Interviewer: The target is an NlpC/P60 domain-containing protein from Coriobacteriales: MADSPRAEDAPDPETERLRRLEVLLARRGLPMRRLATGRGHVPEELASASRDQRSLVVHAKGFPWPGPNGCAAWVEGVFQWFGLGLERGDARALYERHCTLTDPGDLRVGMIVAVPRCPASPQAARHGHVGIYVGDGMVMDSADHGVRTVPLALWYGAYGAWEQPRWGWMRGVALA

The starting antibody Fv, numbered sequentially along each chain, is: VH: EVQLVESGGGLVQPGGSLRLSCAASGFTIRGGLIHWVRQAPGKGLEWVGWIIPNLGMKDYADSVKGRFTISADTSKNTAYLQMNSLRAEDTAVYYCARGDQYLSYWGQGTLVTVSS VL: DIQMTQSPSSLSASVGDRVTITCRASQDISSLLAWYQQKPGKAPKLLIYSADDLESGVPSRFSGSGSGTDFTLTISSLQPEDFATYYCQQSAWARLTFGQGTKVEIK

In silico complex, binder last:
């Protein structure tokens, strides 16, 4: 659970992490980009993902905002709706249980992306922050004013100041 | 064996209130997701709402939002549908159903008739 | 909300016929669609989940297909016990919606 990323919350050392991320995504042939509002493009990574990966992203788009401080509840609800059963805990617990990967080359549509603590707010310092990677360099998460879709680079910079973000399959269940 | 049993249906006047119960067995509603779905006589299925008790989350169809409230008592393994400000168009058989994205288990339904 | 348009609203067919029922979503729902069968006086019964996966115990003459916005339920050889009303339901968004139903009558 955390606020939207802001410039004050994204320390300067994150520029180097963002450059490493850009290089590693380029190795996958998936350069970082924002969805082009009004261009009519379907993101290529998401469009070519497996049926389960695309279905999870559709669930994320249609699952309601749980209110503020609900980043983990939102992720847990999306995956319960998807059929993986209830995984209960805060973002730190999800990070510790399911997130072992740090290489952007291993990141796949439908993995959760998490930190166990971050400086974004007192709640995030205690409980961490978590979102879902939805392809094409974008993360969906629950923030104080709703569910949002933000570039992974901005997410990584905003939440990765204290701990390196990790990713993994919820409950170890690969969707691809 | 998963079972769902609805109760509490009956005849009520417009503007009245009624509470339906959905008693679950064979699974624990604490970790589940319970839907309410209704069907007016001779008509199709209409989703009413759901609850995820463990996350404290619920949602409702626009047609009932503000008038109906879903709740759960996990100690009794029972979900409830509180219906207020009832209207004639709320007349239906009300089902509770268990399932995540697919409704695999349904109760037999309880009839609510809203008539003067 | 995602609107589901089901057609036809009713049909008549003979035992042994191939029956096709269609369902269209107002937006992309991936493969997140279920089909239900309902007989008079009974609760609906799940037949197909994930657009094309058969629920346990459902006869193999039932099949589903489609993804995105266009979906089809097929009964390859209609049997007398298949007289019922069939509903599609999108499960993509948590605010569920159903098609209007298709009543299948045997000639």
């Amino acid at each position: 659970m955390a606020d939207s990323p802001r410039a004050e919350d994204a320390p300067d050392p994150e520029t180097e992490r963002l450059r490493r991320l850009e290089v590693l995504l380029a190795r996958r042939g998936l350069p970082m980009r924002r969805l082009a509002t009004g261009r009519g493009h379907v993101p290529e990574e998401l469009a070519s993902a497996s049926r389960d990966q695309r279905s999870l992203v559709v669930h994320a788009k249609g699952f309601p905002w749980p209110g503020p401080n609900g980043c983990a509840a939102w992720v847990e609800g999306v995956f319960q709706w998807f059929g993986l059963g209830l995984e209960r805990g805060d973002a730190r617990a999800l990070y510790e249980r399911h997130c072992t990967l740090t290489d952007p080359g291993d990141l796949r549509v439908g993995m959760i992306v998490a930190v166990p603590r971050c400086p974004a707010s007192p709640q995030a310092a205690r409980h961490g922050h978590v979102g879902i990677y939805v392809g094409d360099g974008m993360v969906m998460d629950s923030a104080d004013h709703g569910v949002r879709t933000v570039p992974l680079a901005l997410w990584y910079g905003a939440y990765g100041a204290w701990e390196q973000p990790r990713w993994g399959w919820m409950r170890g269940v690969a969707l691809a | 064996e998963v079972q769902l049993v609805e109760s509490g249906g009956g005849l009520v006047q417009p503007g009245g209130s009624l509470r339906l119960s959905c008693a679950a067995s064979g699974f624990t509603i604490r970790g589940g997701l319970i839907h309410w779905v209704r069907q007016a006589p001779g008509k199709g299925l209409e989703w009413v709402g759901w609850i995820i008790p463990n996350l404290g989350m619920k949602d409702y169809a626009d047609s009932v939002k503000g008038r109906f409230t879903i709740s759960a008592d996990t100690s009794k393994n029972t979900a409830y549908l509180q219906m207020n400000s009832l209207r004639a168009e709320d007349t239906a058989v009300y089902y509770c159903a268990r399932g995540d994205q697919y409704l695999s288990y349904w109760g037999q339904g309880t009839l609510v008739t809203v008539s003067s | 909300d995602i609107q589901m348009t089901q057609s036809p609203s009713s049909l008549s067919a003979s035992v042994g016929d191939r029956v096709t029922i269609t369902c269209r979503a107002s937006q992309d729902i991936s493969s997140l669609l279920a089909w239900y069968q309902q007989k008079p006086g009974k609760a609906p019964k799940l037949l197909i989940y994930s657009a094309d996966d058969l629920e346990s115990g459902v006869p193999s003459r039932f099949s589903g297909s489609g993804s995105g916005t266009d979906f089809t339920l097929t009964i390859s050889s209609l049997q007398p016990e298949d007289f019922a009303t069939y509903y599609c339901q999108q499960s993509a968004w948590a605010r569920l919606t159903f098609g209007q139903g298709t009543k299948v009558e045997i000639k």

Designer: All structures and binding effects here are model predictions, and none is an experimental finding.

Interviewer: The first trial pairs heavy-chain p.Gly32Tyr in CDR-H1 with light-chain p.Leu32Ala in CDR-L1. True or false: this variant is predicted to bind less tightly than the starting design.

Designer: False; it is predicted to bind more tightly, so both changes enter the running best. Heavy-chain Tyr32 only grazes target Gln80, as glycine does. Light-chain Ala32 gives up leucine's packing against target Ser55, Val58 and His59, while heavy-chain Leu33 gains contact with target Gln80. The contacts don't readily explain the gain, and neither change is isolated.

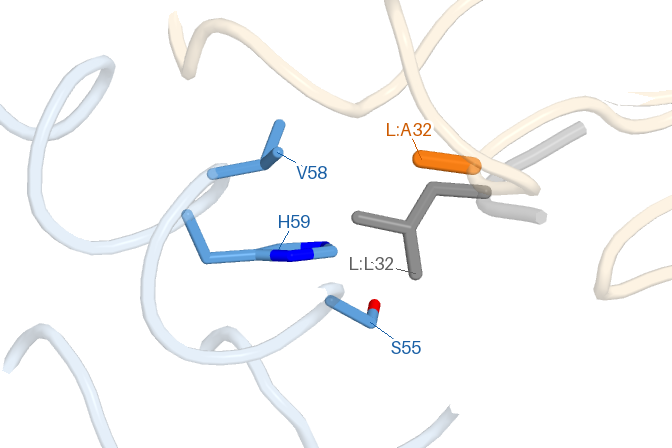
Light-chain p.Leu32Ala beside target Ser55, Val58 and His59, with the old side chain gray, the new one orange and target residues blue. In every panel, a dashed line is a polar contact in that particular model; the text follows the consensus of the predictions, so the two can differ.

Interviewer: Briefly: heavy-chain p.Gly31Asn, in CDR-H1, and binding?

Designer: Essentially no predicted effect, so the running best stands. Asparagine keeps glycine's backbone hydrogen bond to target Gln80 and adds contact with target Leu86, which apparently counts for little.

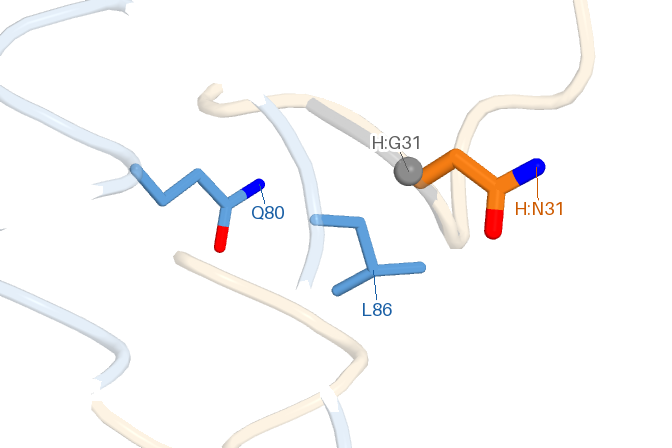
Heavy-chain p.Gly31Asn with target Gln80 and Leu86.

Interviewer: Do heavy-chain p.Tyr32Gln and p.Leu55Thr, with light-chain p.Asp52Gly, give better predicted affinity than the running best has?

Designer: No, poorer predicted affinity, and they are dropped. Heavy-chain Gln32 skims target Gln80 much as tyrosine does. In CDR-H2, the shorter threonine loses leucine's contact with target Glu76. In CDR-L2, glycine cannot replace aspartate's salt bridge to target Arg51. Either loss could contribute.

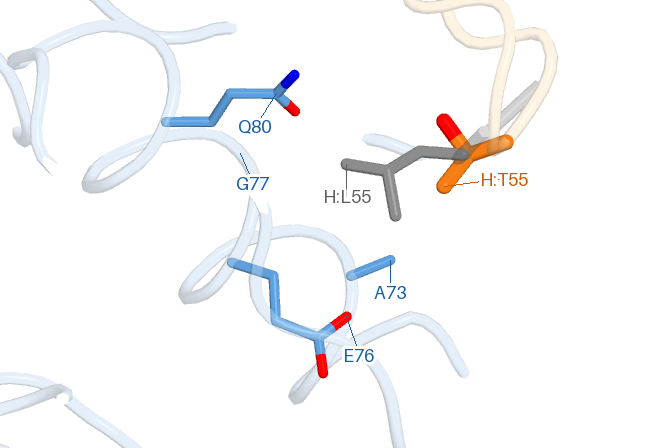
Heavy-chain p.Leu55Thr near target Ala73, Glu76, Gly77 and Gln80.

Interviewer: I'm curious whether heavy-chain p.Leu33Ser with light-chain p.Asp52Glu leaves the target bound more firmly.

Designer: No, less firmly in the model, so neither stays. Heavy-chain Leu33, in CDR-H1, rests against target Gln80 and Trp81, whereas small, polar serine only brushes Gln80. Light-chain Glu52 keeps the negative charge yet loses the salt bridge to target Arg51, suggesting that length matters too. The two effects can't be separated.

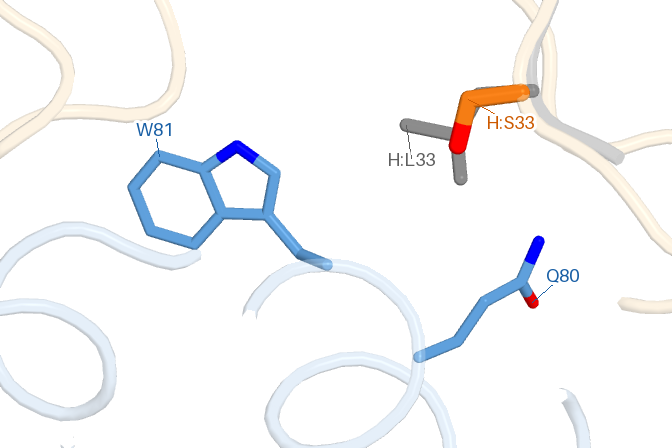
Heavy-chain p.Leu33Ser with target Gln80 and Trp81.

Interviewer: Does heavy-chain p.Leu33Phe weaken the interaction?

Designer: No, the predicted interaction tightens, and this becomes the running best. Phenylalanine keeps leucine's contacts with target Gln80 and Trp81 and also reaches target Phe63. Heavy-chain His35 and Trp50 now meet target Trp81 too, although heavy-chain Ile52 loses target Phe63. I infer that a large nonpolar ring fills this aromatic patch better than leucine, consistent with serine's poor contact.

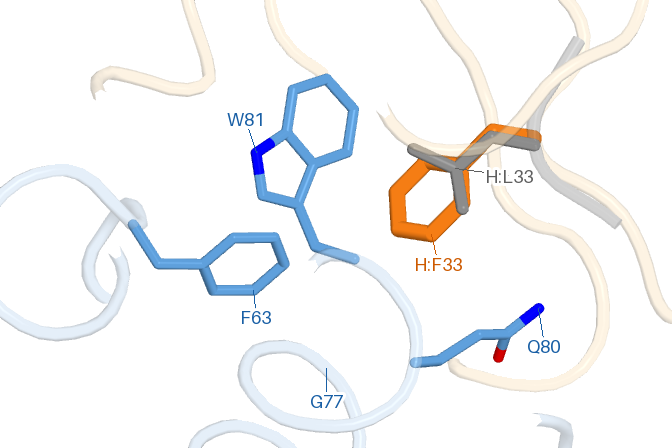
Heavy-chain p.Leu33Phe among target Phe63, Gly77, Gln80 and Trp81.

Interviewer: Can you tell me whether heavy-chain p.Asp100Asn, in CDR-H3, improves or worsens binding?

Designer: Neither; the prediction looks neutral, and aspartate stays. Aspartate lies against target Gln80 and Trp81. Asparagine keeps the Trp81 contact and hydrogen-bonds to Gln80's backbone, but heavy-chain Gln101 loses a hydrogen bond to target Trp81's backbone. That may be an even trade, and the charge seems dispensable.

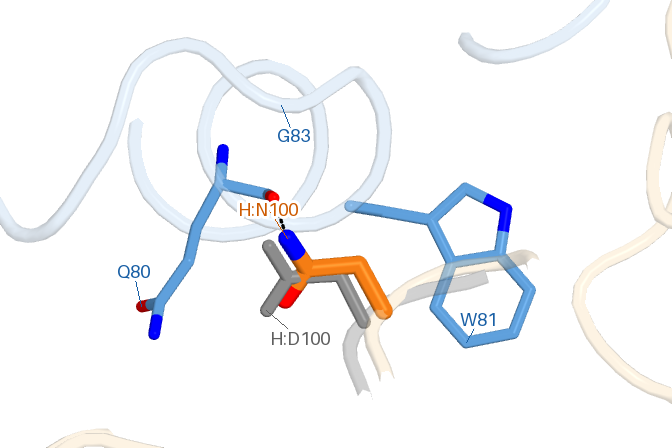
Heavy-chain p.Asp100Asn with target Gln80, Trp81 and Gly83.

Interviewer: True or false: heavy-chain p.Trp50Tyr with light-chain p.Ala92Glu binds less tightly than the running best.

Designer: True, far less tightly by prediction, and both are discarded. The model cannot place this variant reliably, so its contacts are unknown. In the running best, heavy-chain Trp50 in CDR-H2 covers target Phe63, Pro64 and Trp81, while light-chain Ala92 in CDR-L3 sits lightly beside target Val58, His59, Gly62 and Trp81. A smaller ring might cover too little, or glutamate might push a charge into a cramped spot.

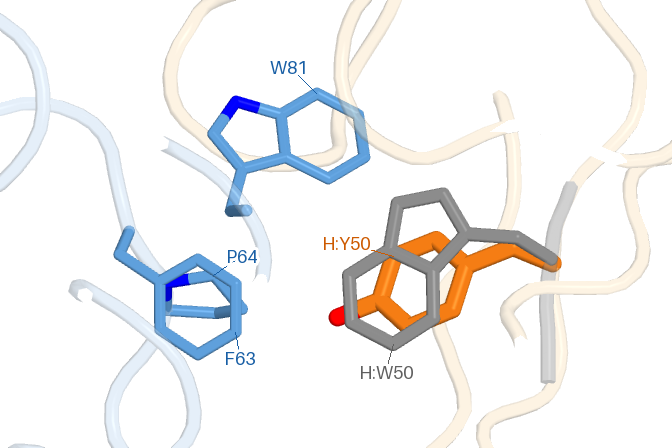
Heavy-chain p.Trp50Tyr, laid onto the earlier design's pose, with target Phe63, Pro64 and Trp81.

Interviewer: Briefly: heavy-chain p.Leu55Tyr, plus light-chain p.Ser91Gly and p.Ala94Phe in CDR-L3, and binding?

Designer: They greatly impair predicted binding, and none is kept. Heavy-chain Tyr55 swaps packing against target Glu76 for a hydrogen bond and reaches target Ala73 and Leu86. Light-chain Gly91 retains the backbone hydrogen bond to target Trp81 and adds one to His59. Light-chain Phe94, though, loses alanine's backbone hydrogen bond to target Gly62, and both it and heavy-chain Trp50 lose target Phe63. The added bulk may disturb a close fit, but no change is isolated.

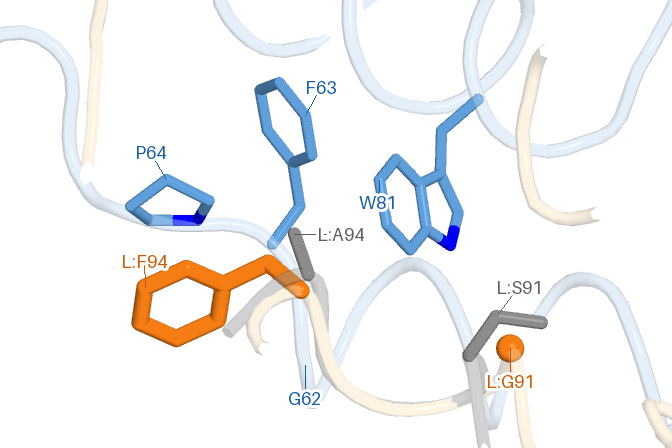
Light-chain p.Ala94Phe and p.Ser91Gly with target Gly62, Phe63, Pro64 and Trp81.

Interviewer: Does heavy-chain p.Asp100Thr, with light-chain p.Ser30Leu and p.Asp52Trp, give better affinity?

Designer: No, poorer computed affinity, so the running best holds. Heavy-chain Thr100 keeps target Trp81 but loses Gln80. In CDR-L1, leucine adds target Arg54 to serine's contacts with Ser55 and Val58. Light-chain Trp52 leans against target Arg51 but cannot form a salt bridge. All three replacements of that aspartate lose the bridge and belong to variants predicted weaker, which suggests it matters, though each has company.

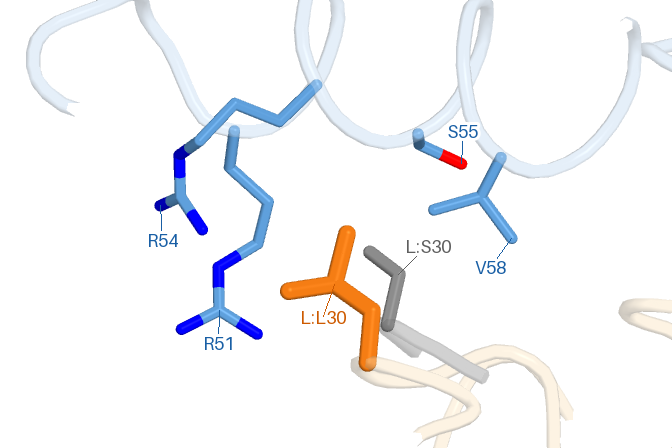
Light-chain p.Ser30Leu with target Arg51, Arg54, Ser55 and Val58.

Interviewer: I'd like to know whether heavy-chain p.Gln101Ser with light-chain p.Trp93Tyr holds the target more firmly.

Designer: No, about as firmly in the model, and neither is adopted. In CDR-H3, serine keeps glutamine's packing and backbone bond with target Trp81 but loses hydrogen bonds to target His59 and Phe82. In CDR-L3, tyrosine covers target Gly62 as tryptophan does. A new backbone hydrogen bond from light-chain Ala92 to target Trp81 may compensate for the losses.

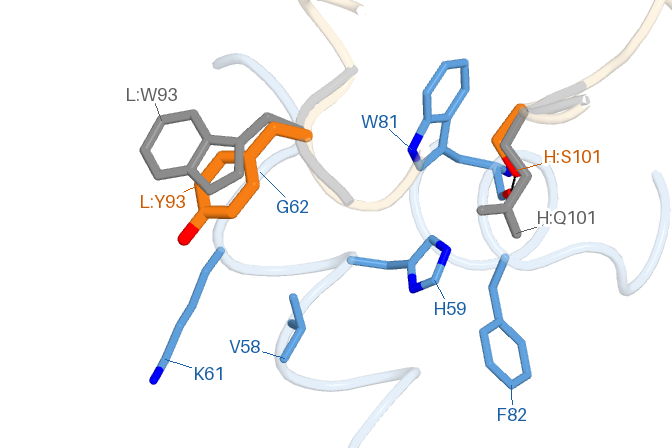
Heavy-chain p.Gln101Ser and light-chain p.Trp93Tyr near target His59, Gly62, Trp81 and Phe82.

Interviewer: Do heavy-chain p.Asp100Asn and p.Gln101Ser, with light-chain p.Trp93Ile, weaken the interaction?

Designer: No, the predicted interaction is essentially unaffected, and the running best stays. Heavy-chain Asn100 trades target Gln80 for Gly83 while keeping Trp81. Heavy-chain Ser101 holds only a backbone hydrogen bond with target Trp81, and light-chain Ile93 loosens the contact with target Gly62. These side chains appear to matter less than their contacts imply.

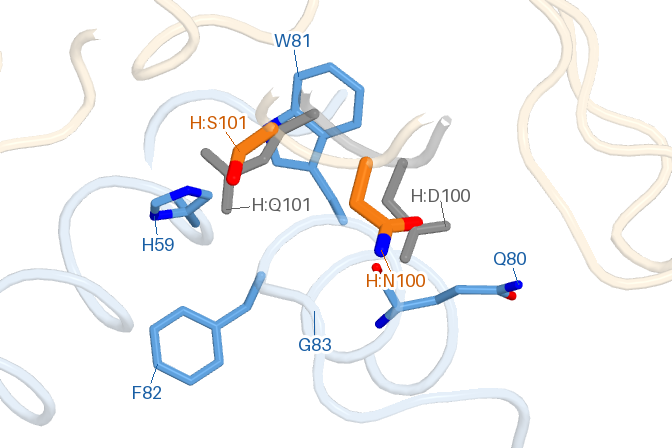
Heavy-chain p.Gln101Ser and p.Asp100Asn with target His59, Gln80, Trp81, Phe82 and Gly83.

Interviewer: Can you tell me whether heavy-chain p.Gly31Asn and p.Ile52Leu, with light-chain p.Trp93Glu, improve or worsen binding?

Designer: They improve predicted binding, and all three join the running best. Heavy-chain Asn31 again adds target Leu86. In CDR-H2, Leu52 grazes target Arg88 as well as Gln80, and heavy-chain Leu55 gains target Ala73 and Arg88. Light-chain Glu93 still lies against target Gly62. Asn31 alone is neutral on an earlier background, so the gain may come from CDR-H2 settling toward the target, but no single change earns the credit.

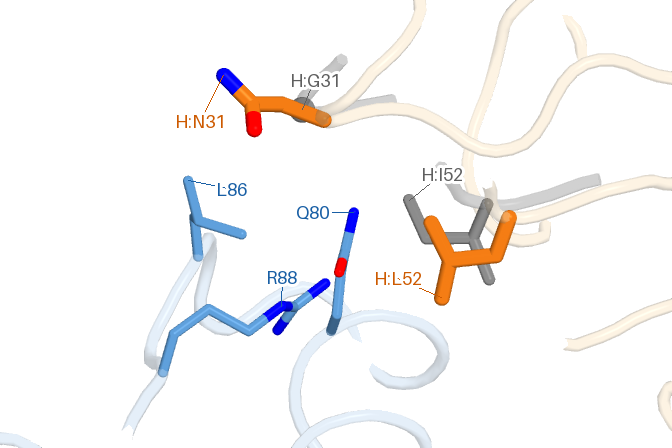
Heavy-chain p.Gly31Asn and p.Ile52Leu with target Gln80, Leu86 and Arg88.

Interviewer: True or false: heavy-chain p.Asn54Tyr with p.Asp100Asn binds less tightly than the running best.

Designer: True, it is predicted to bind less tightly, and both are dropped. In CDR-H2, tyrosine still touches target Arg88 and reaches Leu86, but exchanges asparagine's hydrogen bond to Arg88 for one to Gln80. Heavy-chain Leu55 loses target Arg88, and heavy-chain Arg30 ends up near it, positive beside positive. Heavy-chain Asn100 repeats its hydrogen-bond trade, neutral on its own earlier, so tyrosine is the likelier cause.

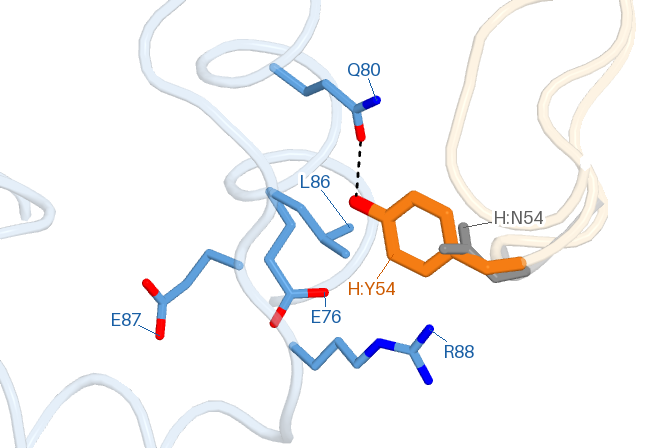
Heavy-chain p.Asn54Tyr near target Gln80, Leu86 and Arg88.

Interviewer: Briefly: heavy-chain p.Asp59Thr, in CDR-H2, and binding?

Designer: No appreciable effect is predicted, so aspartate remains. It only just reaches target Pro64, and threonine makes no lasting contact. This peripheral position seems to have little at stake.

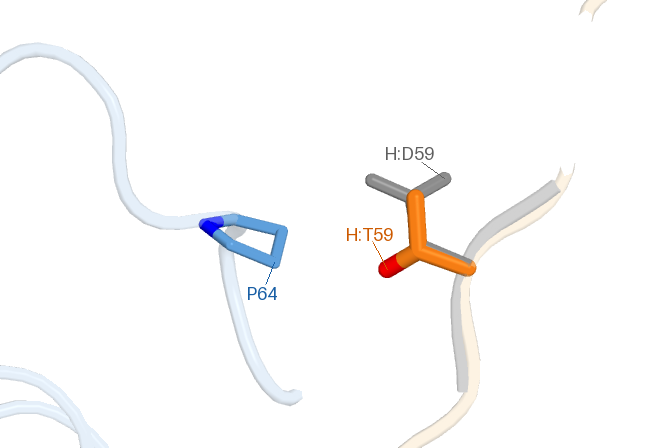
Heavy-chain p.Asp59Thr near target Pro64.

Interviewer: Do heavy-chain p.Phe33His, p.Leu55Phe and p.Asp100Asn give better affinity than the running best has?

Designer: No, far poorer predicted affinity, and none carries forward. Heavy-chain His33 keeps target Trp81 but loses Phe63 and Gln80, and heavy-chain Trp50 also loses target Phe63. Heavy-chain Phe55 trades target Arg88 for Leu86, while Asn100 again bonds to target Gln80's backbone. A smaller, polar ring probably suits the aromatic patch poorly, though Phe55 may share the blame.

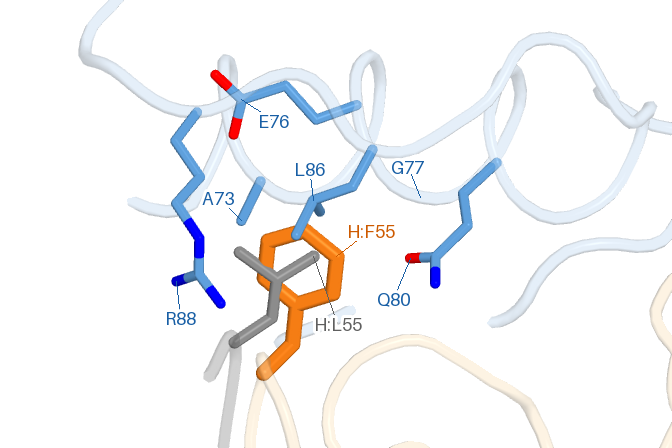
Heavy-chain p.Leu55Phe among target Ala73, Glu76, Leu86 and Arg88.

Interviewer: I'm curious whether heavy-chain p.Asp100Glu leaves the target bound more firmly.

Designer: No, about as firmly by prediction, so it isn't adopted. The longer glutamate keeps aspartate's contact with target Trp81 and adds Gln80, apparently without benefit.

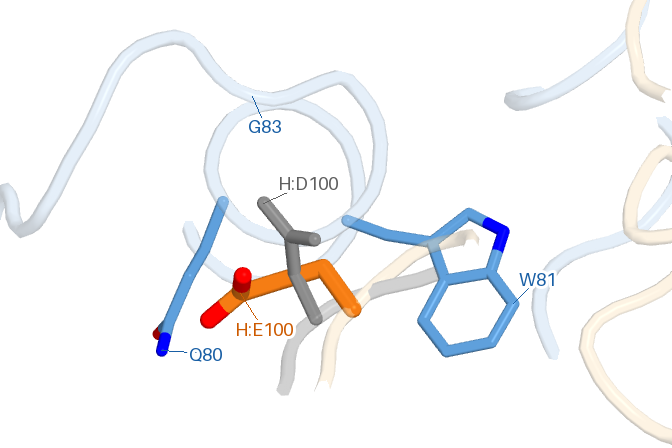
Heavy-chain p.Asp100Glu with target Gln80, Trp81 and Gly83.

Interviewer: Which design is best overall?

Designer: The one carrying heavy-chain p.Gly31Asn, p.Gly32Tyr, p.Leu33Phe and p.Ile52Leu, with light-chain p.Leu32Ala and p.Trp93Glu. It is predicted to bind far better than the start, with a confidently modelled interface. Its sequence is: VH: EVQLVESGGGLVQPGGSLRLSCAASGFTIRNYFIHWVRQAPGKGLEWVGWILPNLGMKDYADSVKGRFTISADTSKNTAYLQMNSLRAEDTAVYYCARGDQYLSYWGQGTLVTVSS VL: DIQMTQSPSSLSASVGDRVTITCRASQDISSALAWYQQKPGKAPKLLIYSADDLESGVPSRFSGSGSGTDFTLTISSLQPEDFATYYCQQSAEARLTFGQGTKVEIK

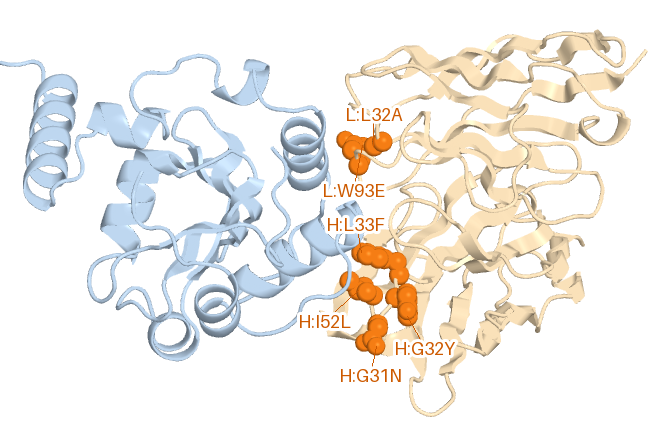
The whole final complex, with the target pale blue, the binder pale orange and side chains that differ from the start as orange spheres.

Interviewer: What does this target want from a binder?

Designer: The predictions favor large, nonpolar cover for target Phe63, Pro64 and Trp81. Heavy-chain Phe33 is the one improvement shown in isolation, and heavy-chain Trp50, Met57 and His35 and light-chain Leu96 surround the same patch. They also favor keeping the small light-chain Ala92, Ala94 and Ser91, the last two making backbone hydrogen bonds to target Gly62 and Trp81.

At the edges, they favor light-chain Asp52 for its salt bridge to target Arg51, heavy-chain Asn54 for its hydrogen bond to target Arg88, and the medium-sized heavy-chain Leu55 against target Ala73, Glu76 and Arg88. Heavy-chain positions 59, 100 and 101 and light-chain position 93 look more tolerant.

They argue against small or polar residues at heavy-chain 33, rings at heavy-chain 54 and 55, bulk at light-chain 92 and 94, and replacing heavy-chain Trp50 or light-chain Asp52, though these warnings all come from combined changes. Extra contacts alone are a poor guide to predicted binding.